The target is a putative pyridoxamine 5'-phosphate oxidase domain protein from Erysipelotrichales, and the sequence shown may be one domain of it.

Target sequence: MDKIYNIYQINSFLFDAKVIHLSVVENNKAKSCPIEMHMYYDHKLMFAIGTDNPLYQSMKTNPHICLTAYRNDRKWFRYTGKAVFENDPRYSQMMIRRCPTLTRYYNNTTGYQLMMFHLEDSSSYIIDEFNNTFRTTI

The site combines three surfaces of the target: its first helix, from Ile7 to Asp16; a neighbouring strand and turn, from His38 to His43; and a stretch around Met95 to Pro100 that carries two positive charges, Arg97 and Arg98. It offers greasy and aromatic patches beside charged ones. The binder is an 86-residue helical minibinder.

Starting design: GFESLSKEERLEMLVEVLFIVREMAGEEQEAEIEEVLEKYGVSAKDLREYAREVLAKAGDDPDLRRDLRRAIRALARVERRIRRRQ

Backbone model:
């Protein structure tokens, strides 16, 4: 199965799950929050976090994170790796184009920015309801 | 053109369109599809024909089949939009 087809399947999984749980390490302790935005663009599966989210700074300090998502058929996804933020503003602009309501929260008035990232040095898995684990390629 | 793309580039281009048709609708969807076509240097007609080939060989994956059908329809609309500008 082609790498790009695996990415299609994962992106579709995330779309169906709707909510992605981000876990970070801050001062040797685990912290977590929900995030909702992801996209495949420019050959990368990417995620978003706003500068208003306190875990954004945690990721900048320690980029080793885990993303999980749970789907209604009791399958779940785990994606662990090093967060790398995108410097090109076109990525956040594309996310906003796909979800225009984000301008309500990320604009010059609030002073908050939407930051896009992808994972490197990563591993990804789909786990079924019986805990059978299937490695995916991203 | 389409013939100059590798097999992997063709699949990547199609998958980008599949994501667009799942996530967006209307004129915004068509505009984003046009940007993908411009990026790869491919006509809407050629990608639509490729999508039909992929659909014909698609197995028992109802989400993929649905997205492919939507992409084929969207590419037809994009082709007509481009023609009207010419």
């Amino acid at each position: 199965m082609d790498k790009i087809y695996n990415i299609y399947q994962i992106n579709s999984f995330l779309f169906d799950a709707k909510v992605i749980h981000l876990s970070v390490v801050e001062n040797n302790k685990a912290k977590s929050c929900p995030i909702e935005m992801h996209m495949y663009y420019d050959h990368k599966l990417m995620f978003a976090i706003g500068t208003d989210n306190p875990l954004y700074q945690s990721m900048k300090t320690n980029p080793h994170i885990c993303l999980t998502a749970y789907r209604n058929d009791r399958k779940w996804f785990r994606y662990t790796g090093k967060a790398v933020f995108e410097n090109d503003p076109r990525y956040s602009q594309m996310m906003i184009r796909r979800c225009p309501t984000l301008t309500r929260y990320y604009n010059n008035t609030t002073g908050y920015q939407l930051m896009m990232f992808h994972l490197e040095d990563s591993s990804s898995y789909i786990i079924d309801e019986f805990n059978n684990t299937f490695r995916t390629t991203i | 053109g389409f013939e100059s793309l590798s097999k992997e580039e063709r699949l990547e281009m199609l998958v980008e369109v599949l994501f667009i048709v799942r996530e967006m609708a209307g004129e915004e969807q068509e505009a984003e599809i046009e940007e993908v076509l411009e990026k790869y240097g491919v006509s809407a007609k050629d990608l639509r024909e490729y999508a039909r080939e992929v659909l014909a060989k698609a197995g028992d994956d109802p989400d993929l089949r649905r997205d492919l059908r939507r992409a084929i329809r969207a590419l037809a609309r994009v082709e007509r939009r481009i023609r009207r500008r010419q």

Its first helix does most of the work. Leu11, Val15, Leu18 and Phe19 lie against the target's first helix, Arg22 pairs with the target's Asp16, and Glu23 pairs with the target's Arg98. All structures here are modelled, and each verdict on binding is a prediction computed from the modelled interface, not a measurement.

Round 1 combines F19Q, M24K and D63E. In the starting design, Phe19 on the first helix packs against the target's Tyr8, Asn11 and Tyr40. Met24, in the loop after that helix, packs on the target's Arg98, while Asp63 on the fourth helix sits near the target's Asp16, a like charge. The modelled interaction gets weaker, so the starting design stays. The model finds no reliable placement for the variant, so its contacts can't explain the loss.

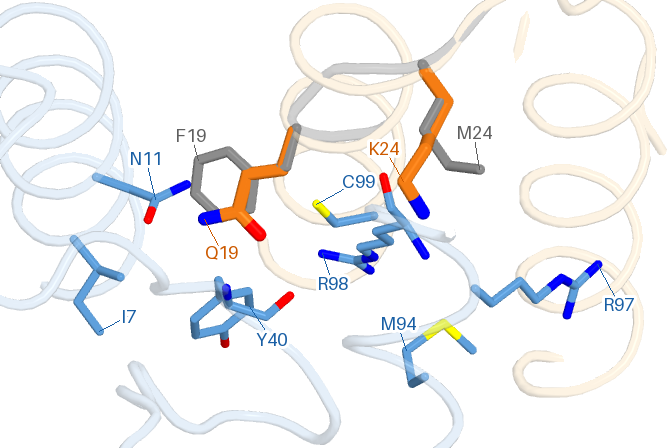
F19Q and M24K laid onto the earlier design's pose, old side chains gray, new ones orange, and target residues including Asn11, Tyr40 and Arg98 blue. Dashes in these pictures mark polar contacts in a single prediction; some don't hold up in repeat predictions, and the text doesn't count them.

Round 2 tests one mutation, V54E, on the third helix, where Val54 has no steady contact with the target. The modelled interaction hardly changes, and the mutation is not kept. Glu54 gains a hydrogen bond to the target's Tyr5, but binder Asp61 loses its own bond to that residue and binder Glu32 loses its salt bridge with the target's Arg98. The gains and losses may roughly cancel.

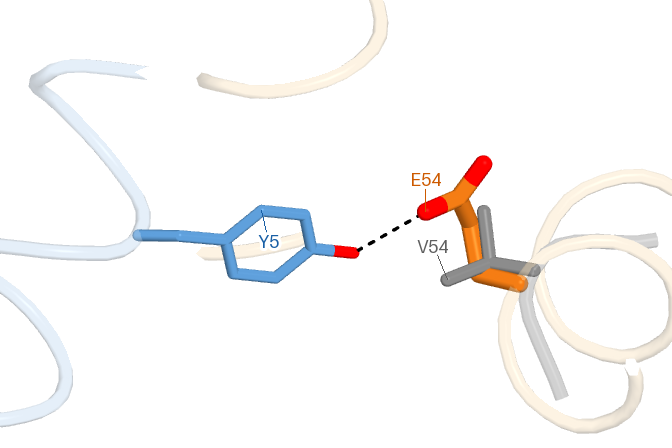
V54E beside the target's Tyr5.

Round 3 brings E23L, M24K and V54E together. Glu23, near the end of the first helix, packs on the target's Phe15 and pairs with Arg98; Met24 packs on that same arginine. This time the modelled interaction gets much stronger, and all three mutations enter the working design. The pose shifts. Leu23 packs on the target's Phe15 and Arg98, Lys24 hydrogen-bonds to the backbone of Arg97, and Glu54 packs on Tyr8. V54E alone did little, so the gain probably needs one or both of the others; a greasy Leu23 plausibly suits Phe15.

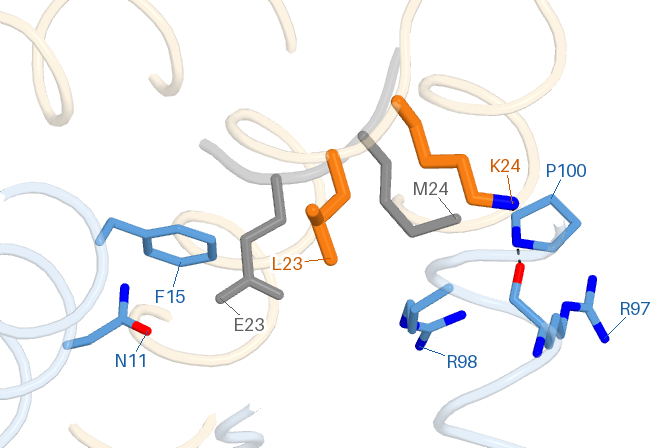
E23L and M24K near the target's Phe15, Arg97 and Arg98.

Round 4 pairs L11Y with D61Y. Leu11 on the first helix packs on the target's Tyr8, and Asp61, in the loop before the fourth helix, only grazes Gln9. The modelled interaction gets far weaker, and the working design stands. No trustworthy pose emerges; the added bulk of two tyrosines may be hard to fit, though neither is tested alone.

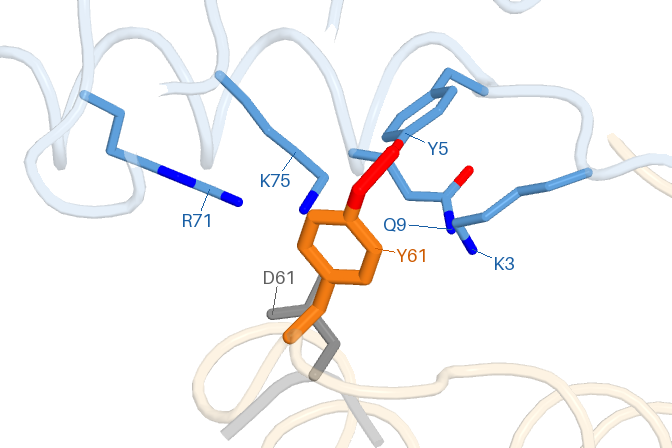
D61Y with the target's Tyr5, Gln9 and Arg71.

Round 5 makes F2L, F19Q and D63E. Phe2, in the leading loop, has no steady target contact. Phe19 now packs on the target's Phe15, His38, Met39, Met95 and Arg98, and Asp63 packs on Asp16 despite the matching charge. The modelled interaction gets stronger, and the three mutations are carried forward. Gln19 keeps Phe15, regains Tyr40 and hydrogen-bonds to that tyrosine's backbone, while binder Glu16 gains a salt bridge with Arg98. Gln19's polarity may help here, but the gain belongs to the set.

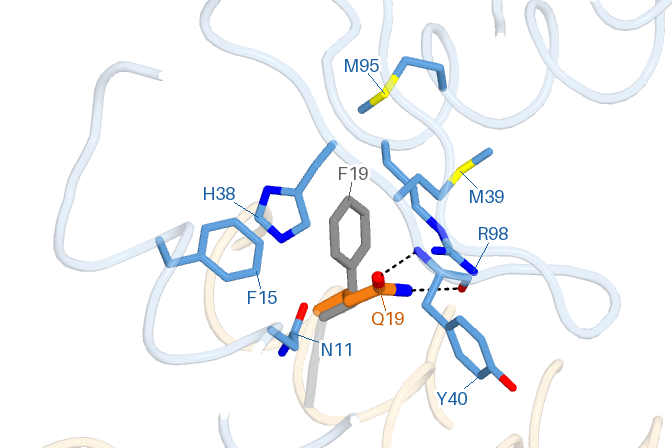
F19Q among the target's Phe15, Met39, Tyr40 and Arg98.

Round 6 tries R22A, Y50R and E63D. Arg22 on the first helix packs on the target's Phe15 and pairs with Asp16; Tyr50 on the third helix hydrogen-bonds to Tyr8; Glu63 packs on Asp16. The modelled interaction weakens greatly, and nothing is kept. The variant has no dependable pose, but alanine cannot replace arginine's charge opposite Asp16, which is a likely part of the cost.

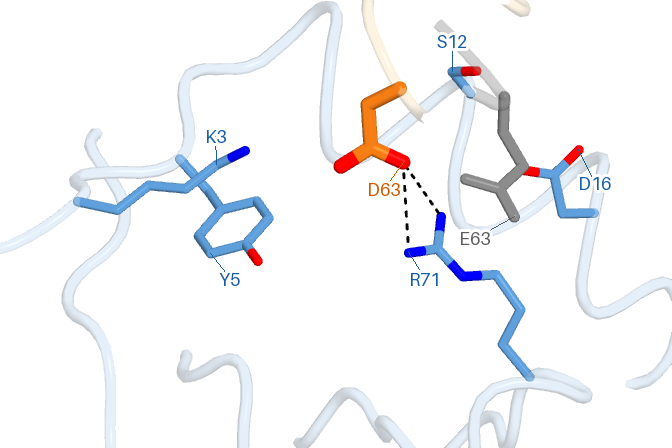
E63D near the target's Ser12, Asp16 and Arg71.

Round 7 changes three neighbours: Q19N, R22Y and K24R. Before the change, Gln19 bonds to the backbone of the target's Tyr40, Arg22 pairs with Asp16, and Lys24 bonds to the backbone of Arg97. Again the modelled interaction gets far weaker, leaving the working design as it was. The contacts cannot be read with confidence, though tyrosine, like alanine, lacks the positive charge that faces Asp16.

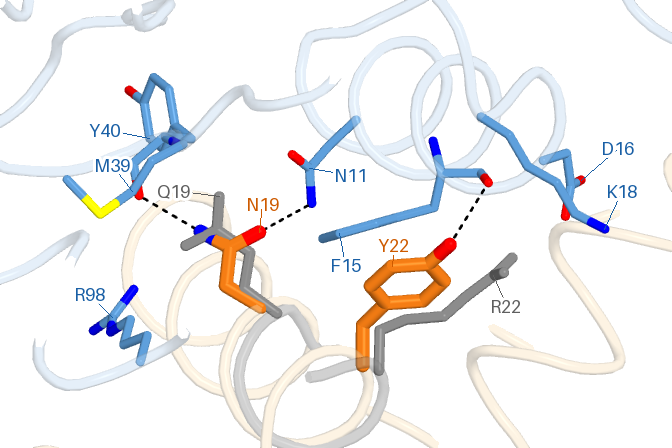
Q19N and R22Y around the target's Phe15, Asp16 and Tyr40.

Round 8 is a single mutation, D67N, on the fourth helix, where Asp67 hydrogen-bonds to the target's Ser12. The result is a much weaker modelled interaction, and Asp67 stays. Asn67 keeps the bond to Ser12 and even adds one to Asp16, while binder Glu12 moves from the target's Asp42 and the backbone of His43 towards Tyr40. The contacts do not explain so large a loss.

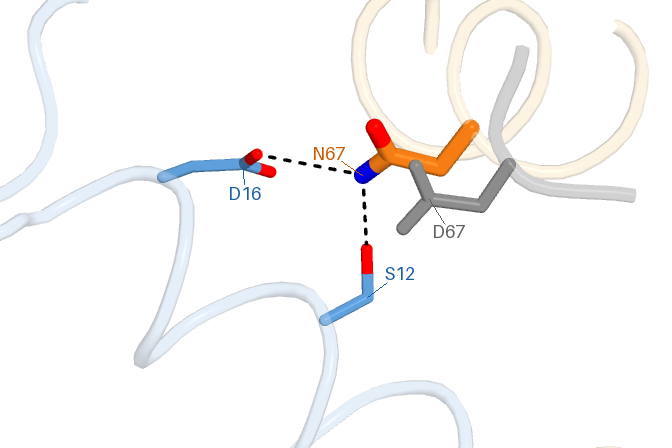
D67N beside the target's Ser12 and Asp16.

Round 9 joins L18R, L23F and Y50F. Leu18, on the first helix, lightly touches the target's Tyr8 and Asn11; Leu23 packs on Phe15, Arg98 and Cys99; Tyr50 hydrogen-bonds to Tyr8. Predicted binding falls sharply: the modelled interaction gets far weaker, and all three are dropped. No firm pose survives. One possible factor is that phenylalanine lacks the hydroxyl that lets Tyr50 make its bond.

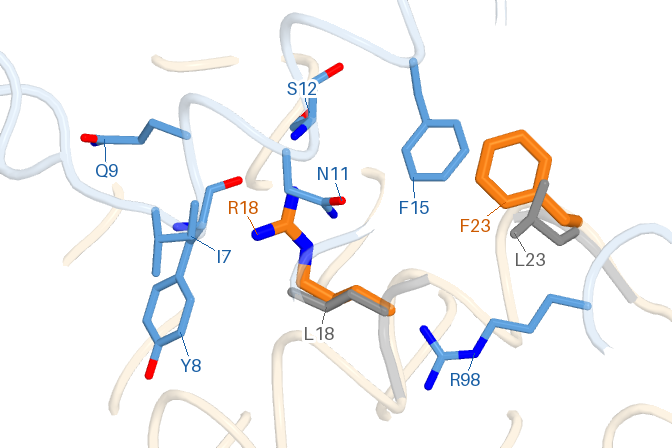
L18R and L23F laid onto the earlier design's pose, with the target's Tyr8, Asn11, Phe15 and Arg98.

Round 10 carries Q19N, R22V and E32Q. Gln19 and Arg22 hold the contacts described in round 7, and Glu32 on the second helix packs on the target's Arg97. The modelled interaction gets much weaker, so the working design is unchanged. The model offers no settled pose, but valine and glutamine each remove a charge that faces an opposite one on the target, a plausible cost.

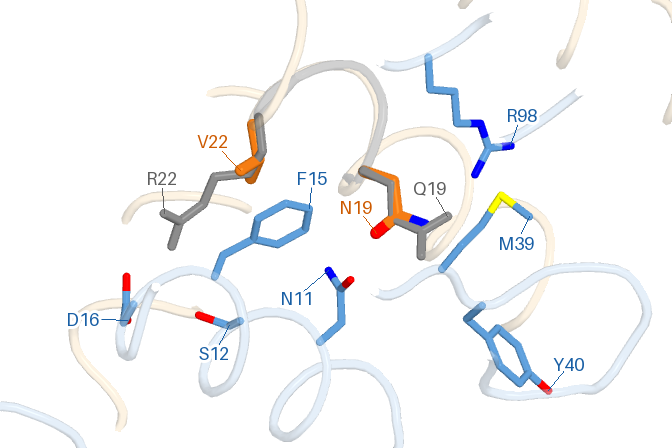
Q19N and R22V laid onto the earlier design's pose, near the target's Phe15, Asp16 and Tyr40.

Round 11 makes one mutation, E8L, early in the first helix. Glu8 packs on the target's His43 and hydrogen-bonds to it. Here the modelled interaction gets stronger, and Leu8 joins the working design. It touches the target's Ile7 only lightly, while binder Glu12 gives up Asp42 and the backbone of His43 for Ile7 and Tyr40. A greasy residue may suit Ile7 better than a charged one, but the contacts give only a partial account.

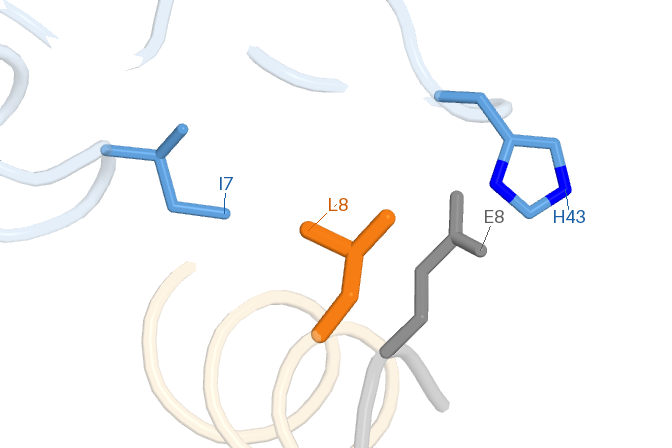
E8L between the target's Ile7 and His43.

Round 12 tests L8M, E12M and D67K. Leu8 grazes the target's Ile7, Glu12 hydrogen-bonds to Tyr40 and His43, and Asp67 bonds to Ser12 with the like-charged Asp16 close by. The modelled interaction becomes far weaker, and none of the three is adopted. There is no clear pose to inspect. Methionine cannot replace Glu12's hydrogen bonds, which may matter; a lysine facing Asp16 looks attractive on paper, yet does not rescue the set.

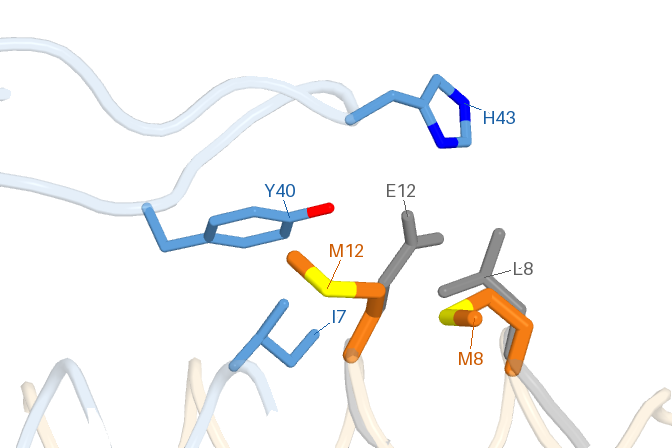
L8M and E12M laid onto the earlier design's pose, with the target's Ile7, Tyr40 and His43.

Round 13 pairs L23M with K24M. Leu23 packs on the target's Phe15, Arg98 and Cys99, and Lys24 packs on Arg98 while bonding to the backbone of Arg97. The modelled interaction gets weaker, and both residues stay as they were. Met23 still reaches Phe15 and Arg98, but Met24 loses the backbone bond, as an uncharged, nonpolar side chain would. That loss may contribute.

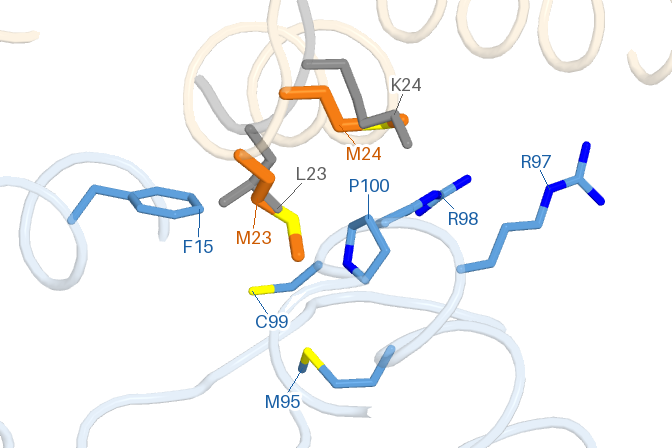
L23M and K24M near the target's Phe15, Met95, Arg97 and Arg98.

Round 14 couples L11E with E54V, the latter restoring the starting residue. Leu11 packs on the target's Asn6, Ile7 and Tyr8; Glu54 packs on and hydrogen-bonds to Tyr8. The modelled interaction gets stronger, and both mutations are kept. Glu11 still packs on Ile7 and Tyr8, Val54 still packs on Tyr8, and binder Glu32 gains a salt bridge with Arg98. That new charge pairing may help, though the two mutations are not separated.

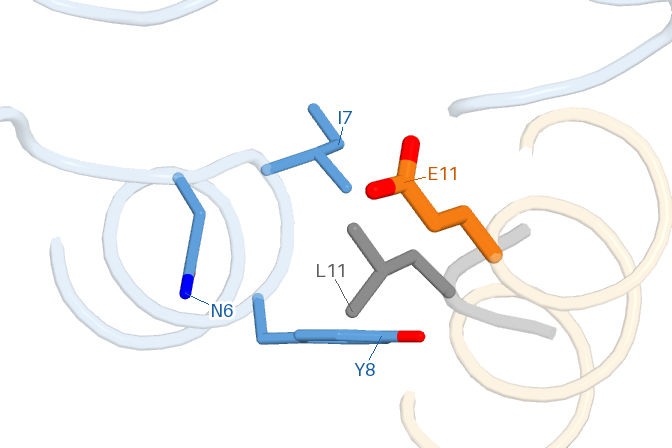
L11E against the target's Asn6, Ile7 and Tyr8.

Round 15 combines L8E, L23P and K24M. Leu8 now packs on the target's His43, and Leu23 and Lys24 keep the contacts described in round 13. The modelled interaction gets far weaker, and the working design holds. Glu8 and Pro23 scarcely touch the target, and Met24 again lacks the bond to Arg97's backbone. Proline is also poorly tolerated within helices, a likely added cost.

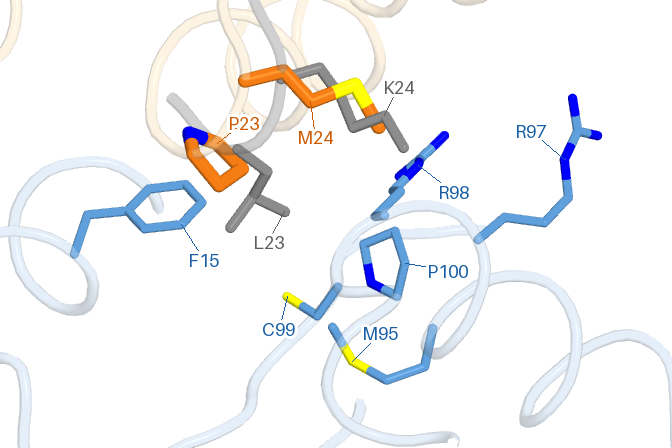
L23P and K24M near the target's Phe15, Arg97, Arg98 and Cys99.

Round 16 pairs V15Q with L64F. Val15, central on the first helix, packs on the target's Ile7, Tyr8, Asn11 and Tyr40; Leu64 on the fourth helix packs on Tyr8. The modelled interaction gets far weaker, and neither is kept. No reliable pose forms, but a polar glutamine probably suits this largely greasy pocket less well than valine.

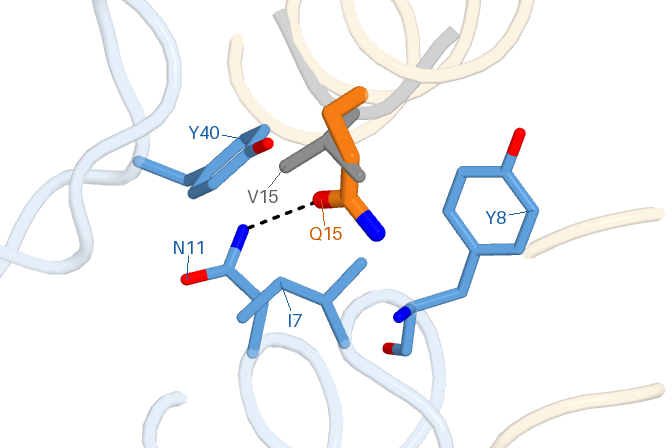
V15Q among the target's Ile7, Tyr8, Asn11 and Tyr40.

The working design after round 14 is therefore the overall best, with a much stronger predicted interaction than the starting design. It differs by F2L, E8L, L11E, F19Q, E23L, M24K and D63E.

Best design: GLESLSKLEREEMLVEVLQIVRLKAGEEQEAEIEEVLEKYGVSAKDLREYAREVLAKAGDDPELRRDLRRAIRALARVERRIRRRQ

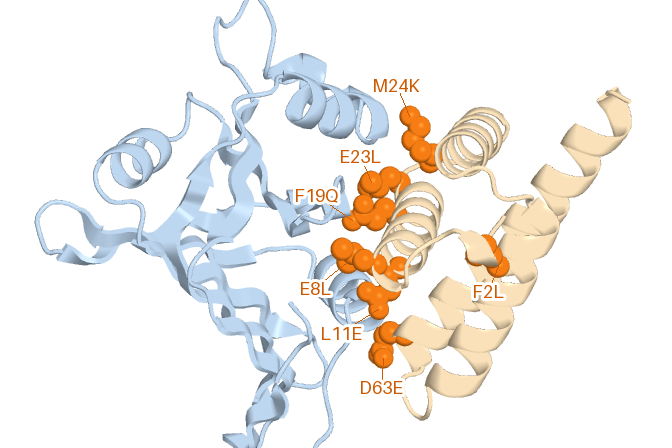
The whole complex, target pale blue and binder pale orange, with side chains that differ from the start as orange spheres.

For this target, the predictions favor a first binder helix that mixes greasy and charged side chains. Val15, Leu18 and Leu23 give it small or medium greasy contacts with the target's Ile7, Tyr8 and Phe15; the replacements tried at these positions all fared worse, though always in company. Leu8 is favored over glutamate by a single-mutation test. Position 11 accepts glutamate, at least alongside Val54.

Charge should be matched to place. Arg22 faces the target's Asp16, and all three sets that remove it weaken greatly. Glu16, Glu32 and Glu35 answer the target's Arg97 and Arg98, while Glu12 serves the turn at Asp42 and His43. Lys24 appears useful for reaching Arg97's backbone, and Gln19 for reaching Tyr40's, but both also appear in the losing first round, so their value seems to depend on the surrounding design. Asp67 is best left alone: even the close swap to asparagine is costly, for reasons the contacts do not show. What to avoid, with the caution due to grouped mutations, is losing Arg22's charge, putting proline at 23, or placing polar or charged side chains at 15 and 18.